The target is Orf4, from Caudoviricetes.

Target sequence: MSPLKFKAMGKRGDAYEVRRDGVLLGQVLRVEMTKSVIGTNRARLSLVVRWNYRVEGIRITRGPYLTRQKAAEVLASQYDAHQRAKAVAP

Starting minibinder sequence: SNYTDEEEVERSVKSVEKGLKDFSLDEVVDEAIDIMGYMPDEDVMVEFAVALYKKSSLRRVALLAVEKIERENLASKSFINRMKRRIAEQ

Here is the predicted structure of the unmutated complex.
């Protein structure tokens, strides 16, 4: 299985292009998400970090995942599924 | 930040332990996973999981966090297996 290669999109560390064998598969995106935390007798909002992906050529982002590597693995799987669907459709 | 990775892990373990005073076990497990997401890389995340496991009051939190990450498919199989192996070595 060919390794996935990451290339930073700018200097913020929050977006990476993902390539396999030189083919651009899409991007993985570091996102901060709001989470409601309900404890004994109180509730609060907390920020958490996760990773989303976006298949190249498709606008929709999907996720979330805990790690960049996992988001990239799902991205690769979805890219391949889209390529298979294109090969079958007229 | 001026903190080493070891110092960040230590601070994070203390934060999780404090959470047991105010929150349910399930909520503390979720908080541990969320804290893991802020860590700089998978190596530090693994050290955090190990550090939680090594503390007797947090051993159950560590095991439940790994289980939830796996059940919800939040991380790669290799990362999950690495946490399991490192914990088993303790």
């Amino acid at each position: 299985m060919s390794p996935l290669k990451f290339k930073a999109m700018g200097k913020r560390g929050d977006a990476y292009e993902v390539r396999r064998d030189g083919v651009l598969l899409g991007q993985v995106l570091r996102v901060e998400m709001t989470k409601s935390v309900i404890g004994t007798n109180r509730a609060r909002l907390s920020l958490v970090v996760r990773w989303n992906y976006r298949v190249e050529g498709i606008r929709i982002t999907r996720g979330p995942y805990l790690t960049r590597q996992k988001a990239a693995e799902v991205l690769a799987s979805q890219y391949d599924a889209h390529q298979r669907a294109k090969a079958v459709a007229p | 930040s001026n903190y080493t990775d070891e110092e960040e892990v230590e601070r994070s373990v203390k934060s999780v332990e404090k959470g047991l005073k105010d929150f349910s076990l399930d909520e503390v497990v979720d908080e541990a996973i969320d804290i893991m997401g802020y860590m700089p890389d998978e190596d530090v995340m693994v050290e955090f999981a190990v550090a939680l496991y090594k503390k007797s009051s947090l051993r159950r939190v560590a095991l439940l966090a790994v289980e939830k990450i796996e059940r919800e498919n939040l991380a790669s199989k290799s990362f999950i297996n690495r946490m399991k192996r490192r914990i088993a070595e303790q």

Structures and outcomes alike are computed, not measured, with each change judged by how a predictive model rates the interface.

## Step 1: I69->A

The starting design is the first template, and I69->A, in its fourth helix, ranks far worse. The isoleucine rests against target L66. With alanine, the binder can no longer be placed on the target with confidence, which suggests that a methyl group is too small to maintain an important hydrophobic contact.

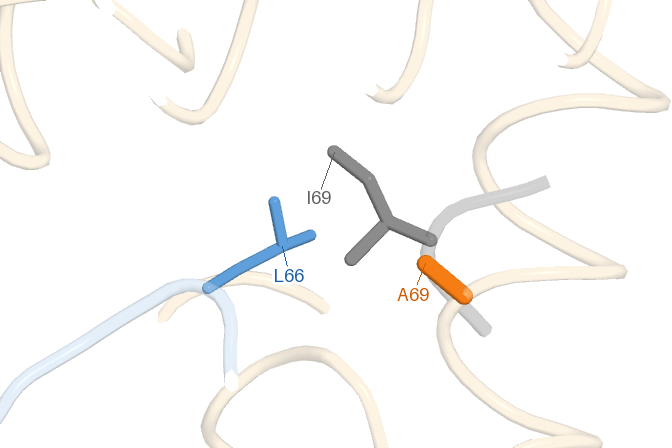
Binder I69->A beside target L66, with the old side chain in gray, the new one in orange and the target in blue. The close-ups each come from a single predicted structure, whose polar contacts are dashed; the text counts only contacts that most of the models share.

## Step 2: D34->W

D34->W, in binder helix 2, is predicted to be very harmful. The aspartate forms salt bridges with target K35 and R50 and lies against V48, whereas the tryptophan variant has no reliable docked position. Losing the negative charge and adding a bulky ring could both contribute.

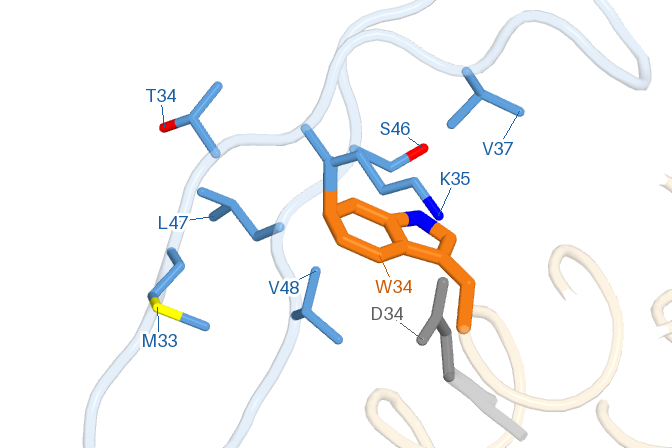
Binder D34->W among target residues including K35, V37 and V48.

## Step 3: E27->A

The modelled interface improves with E27->A, also in helix 2. The glutamate only grazes target I38 and G39, and the alanine just brushes V37. Elsewhere, binder M36 gains a contact with target L66. Removing an unpaired charge beside a nonpolar stretch of the target may be the benefit. This variant becomes the template.

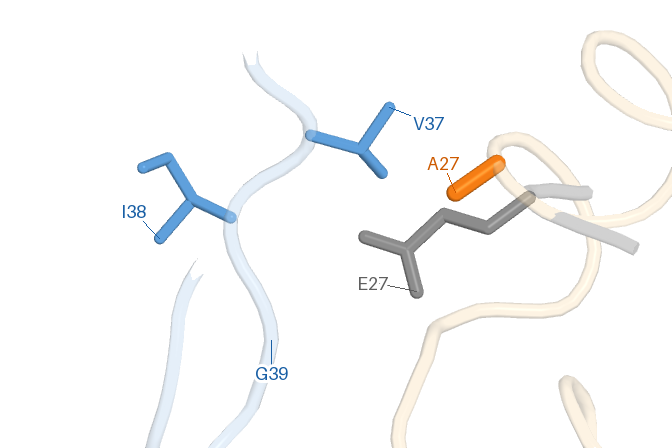
Binder E27->A near target V37, I38 and G39.

## Step 4: I33->R

I33->R, in helix 2, is expected to reduce affinity sharply. The isoleucine makes hydrophobic contact with target L66, while the arginine brings a positive charge close to target K35 and R50. Repulsion from this basic pair probably adds to the cost of giving up the isoleucine's packing.

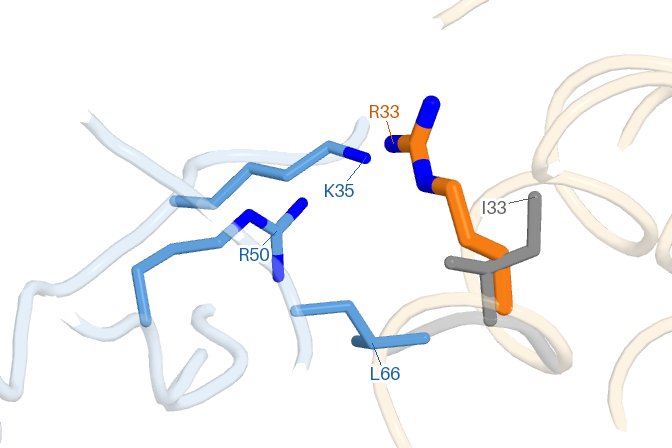
Binder I33->R with target K35, R50 and L66.

## Step 5: I33->L

At the same position, I33->L also ranks far below the template. Leucine only skims target L66 and R50. Farther away, binder D22 loses a backbone hydrogen bond to target T40 and a salt bridge to R42, and binder F23 loses contact with target R44. Since leucine and arginine both fare badly, the site seems to depend on isoleucine's beta-branched shape as well as its hydrophobicity.

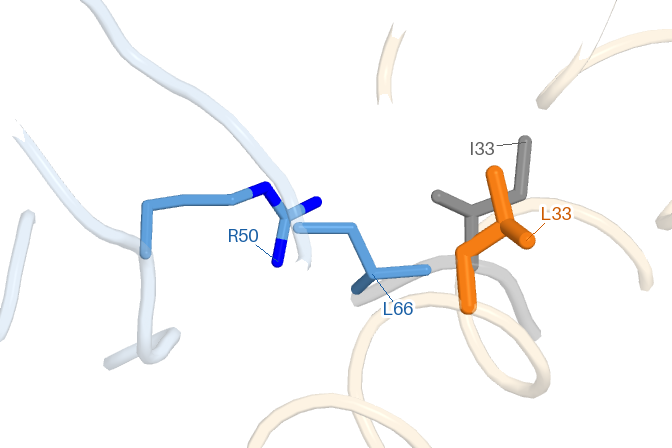
Binder I33->L with target R50 and L66.

## Step 6: Y38->L

Y38->L, in helix 2, is predicted to be helpful. The tyrosine lies against target L47 and V49 and hydrogen bonds to the L47 backbone. Leucine keeps both nonpolar contacts without that bond, and binder M36 comes away from target L66. The hydrogen bond appears dispensable, and a compact aliphatic side chain may fit this strand surface better. The template now carries A27 and L38.

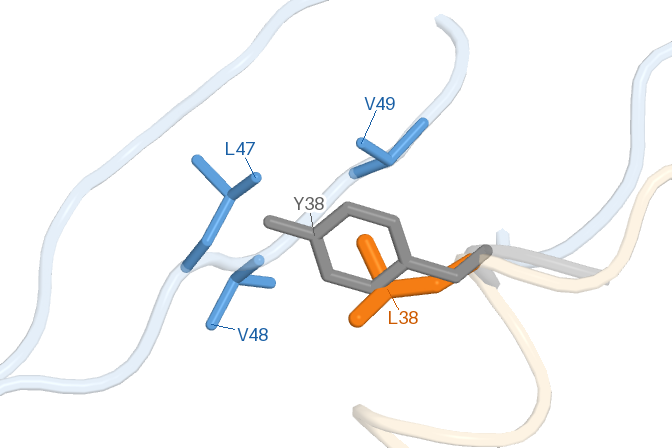
Binder Y38->L beside target L47, V48 and V49.

## Step 7: N73->G

N73->G, in the loop after binder helix 4, leaves the ranking about the same. The asparagine's hydrogen bond to target K70 gives way to faint contacts with Y65 and K70, and binder D22 stops resting on target R42. Neither lost interaction seems essential, but with nothing gained, the template keeps N73.

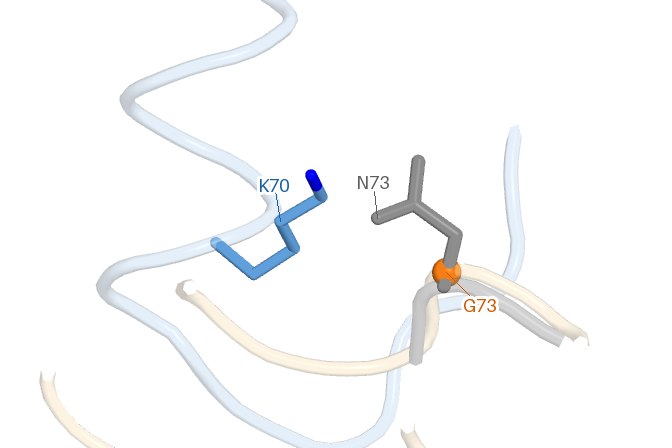
Binder N73->G near target K70.

## Step 8: L74->I

In the same loop, L74->I is predicted to be harmless. Both residues form a main-chain hydrogen bond with the backbone of target L66, a bond that uses no side-chain atoms. Isoleucine also packs against L66, but the extra contact brings no clear advantage, and the change is not kept.

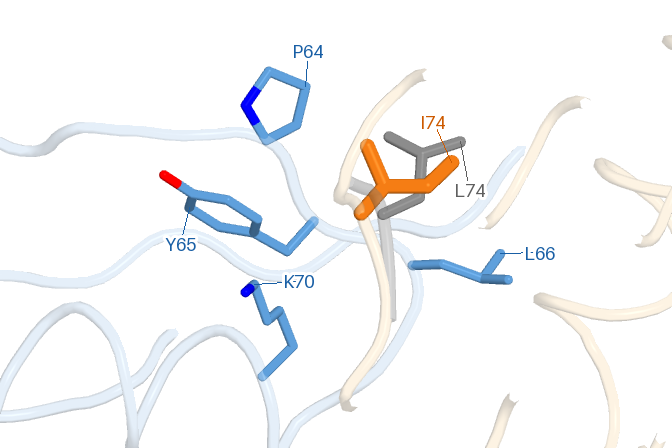
Binder L74->I with target P64, Y65, L66 and K70.

## Step 9: E42->D

With E42->D, in binder helix 3, the modelled interface deteriorates. Glutamate lightly touches target T67 and Q69, while aspartate, with the same charge and one less methylene, reaches only T67. Contacts this marginal do not readily explain the decline. E42 stays.

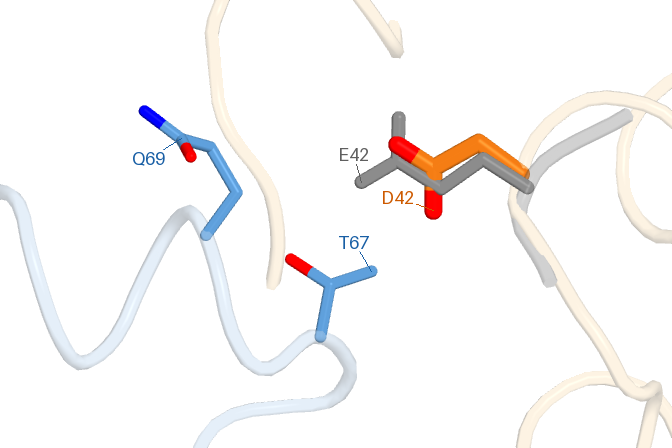
Binder E42->D near target T67 and Q69.

## Step 10: E31->A

E31->A, in helix 2, ranks about level with the template. The glutamate only grazes target R44, and the alanine has no consistent partner. The contact between binder D22 and target R42 is lost as well. Position 31 appears to contribute little in this template, which is left as it is.

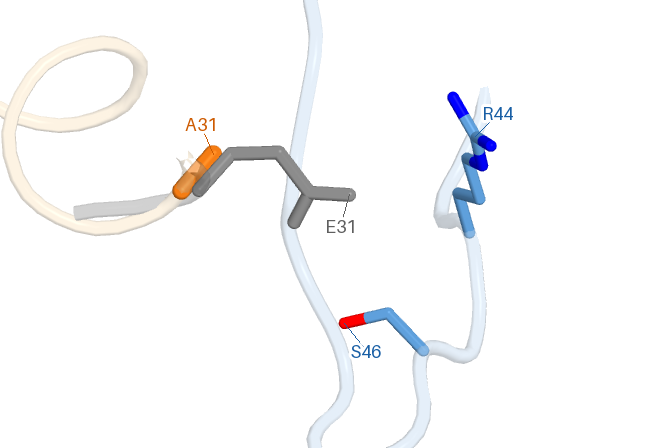
Binder E31->A near target R44 and S46.

## Step 11: F23->Y

Little effect on affinity is expected from F23->Y, in the loop between binder helices 1 and 2. Phenylalanine spreads across target V37, I38, G39, R42 and R44. Tyrosine covers the same surface except for R42, which binder D22 also leaves. The added hydroxyl finds no hydrogen-bond partner on the target, and the change is not adopted.

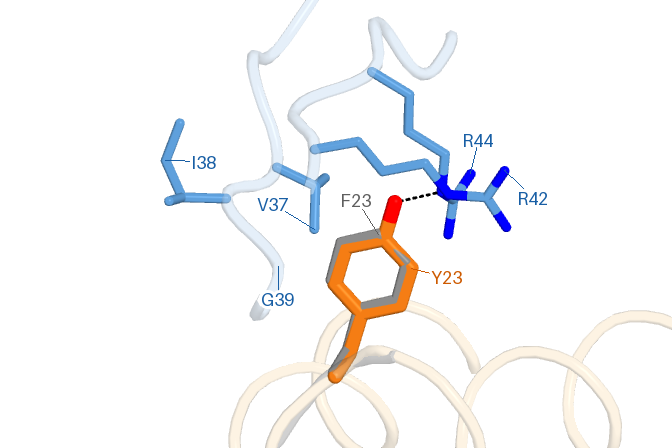
Binder F23->Y with target V37, I38, G39, R42 and R44.

## Step 12: A75->D

A75->D, in the loop after helix 4, ranks far worse. Alanine sits at the edge of contact with target T67 and K70. Aspartate presses against K70 without forming a salt bridge, while binder M45 gains target L66 and binder D22 loses target R42. The cause is uncertain, but a larger, charged residue may disturb the loop that carries the neighbouring backbone hydrogen bond.

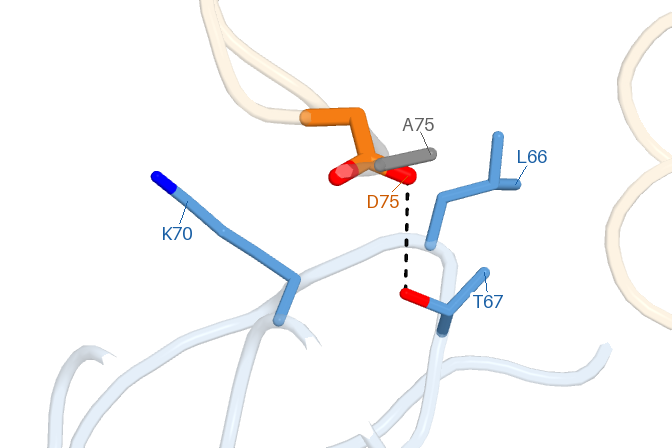
Binder A75->D beside target L66, T67 and K70.

## Step 13: F23->L

F23->L is expected to enhance affinity. Of the phenylalanine's broad set of contacts, leucine retains only target V37. Next to it, binder D22 leaves target R42, settles against G39 and gains hydrogen bonds to the backbone and side chain of T40. The smaller residue may let D22 sit better on this target loop than either aromatic ring allows. L23 joins A27 and L38 in the template.

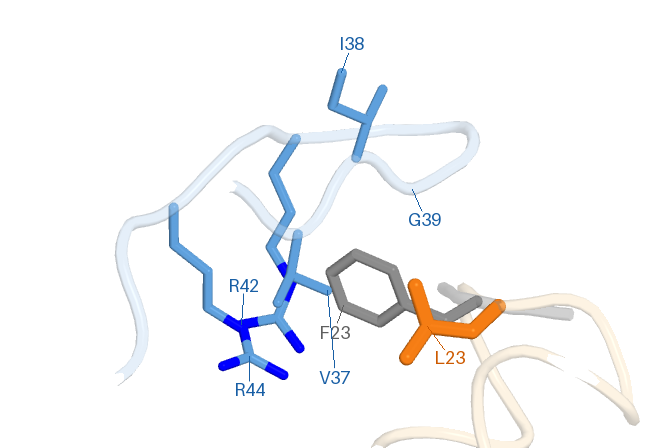
Binder F23->L with target V37, I38, G39, R42 and R44.

## Step 14: D30->P

D30->P, in helix 2, is predicted to be harmful. Both residues make only slight contact with target K35, but the surroundings shift. Binder E31 trades the salt bridge it now has with target R44 for one with K35 and a contact with V37. Binder D22 loses hydrogen bonds to target T40, including the one between their backbones. Proline lacks an amide hydrogen and may distort the helix, displacing these residues.

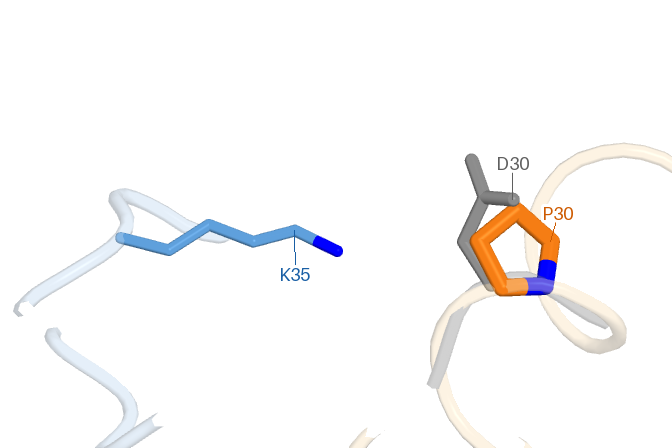
Binder D30->P near target K35.

## Step 15: I69->W

Back in helix 4, I69->W ranks far below the template. As with alanine, replacing the isoleucine that meets target L66 leaves no trustworthy model of the complex. A much smaller and a much larger residue both fail, so the position probably needs a close fit, whether against L66 or within the binder's own fold.

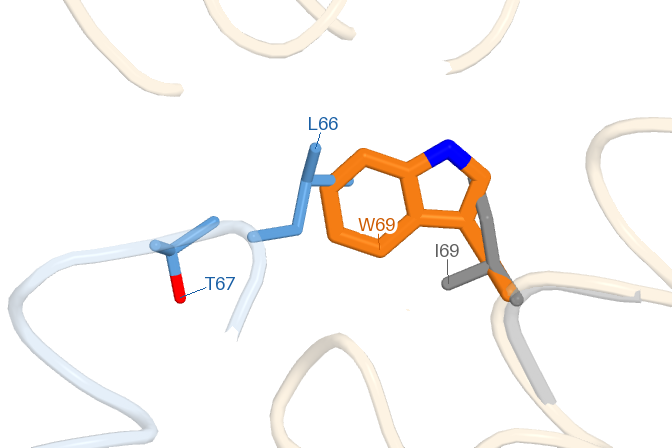
Binder I69->W, laid onto the template's pose, with target L66 and T67.

## Step 16: G19->A

The ranking hardly moves with G19->A, in binder helix 1. Glycine has no persistent contact with the target, and the added methyl just reaches target R44. Alanine generally favors helices more than glycine does, but no benefit shows here, so G19 remains.

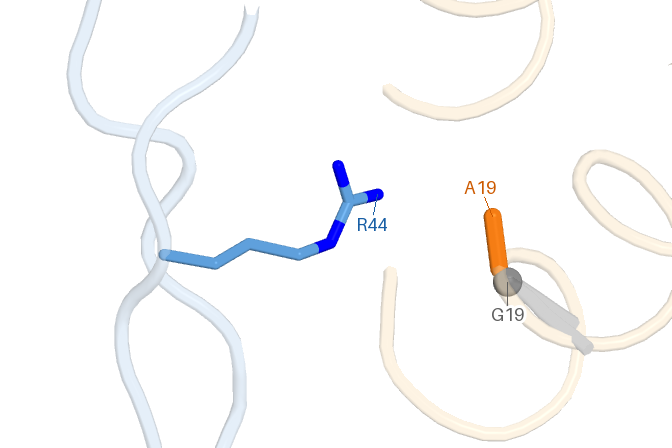
Binder G19->A near target R44.

## The final design

The best design carries E27->A, Y38->L and F23->L. It ranks far better than the start, and its interface is predicted with confidence.

Final sequence: SNYTDEEEVERSVKSVEKGLKDLSLDAVVDEAIDIMGLMPDEDVMVEFAVALYKKSSLRRVALLAVEKIERENLASKSFINRMKRRIAEQ

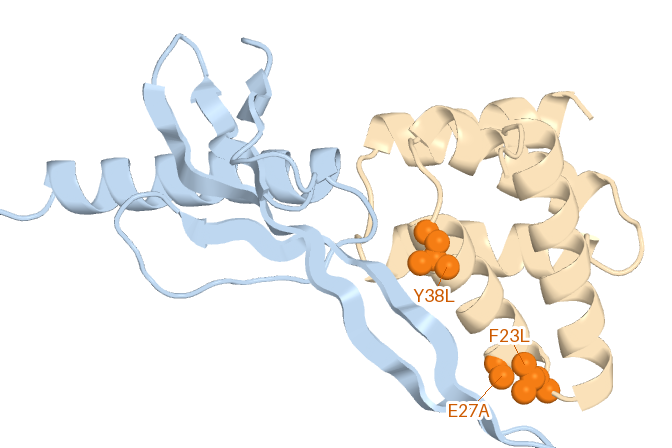
The final complex, with the target in pale blue, the binder in pale orange and the side chains that differ from the start as orange spheres.

## What the predictions favor

Around target L66, the predictions favor closely fitting hydrophobic residues, with isoleucine at binder position 69 and either leucine or isoleucine making the backbone hydrogen bond from 74. Isoleucine is also preferred at 33 where tested, although it is not among the final design's main contacts. Nearby, binder M45 rests on target T67, and binder N73 makes an apparently optional hydrogen bond to target K70.

Along the target's strands, the favored design pairs binder D34 with the basic K35 and R50, and sets binder L38 against the nonpolar L47 and V49. Binder E31 ends up paired with target R44, though removing it from an earlier template makes little difference. Near target V37, smaller nonpolar side chains rank better, with leucine at binder position 23 and alanine at 27, while binder D22 hydrogen bonds to target T40 and N41.

The changes to avoid in the binder are a much smaller or larger residue at 69, arginine or even leucine at 33, and a bulky aromatic in place of D34. The predictions also disfavor aspartate at 75 and, less strongly, proline at 30 and a shorter acidic side chain at 42.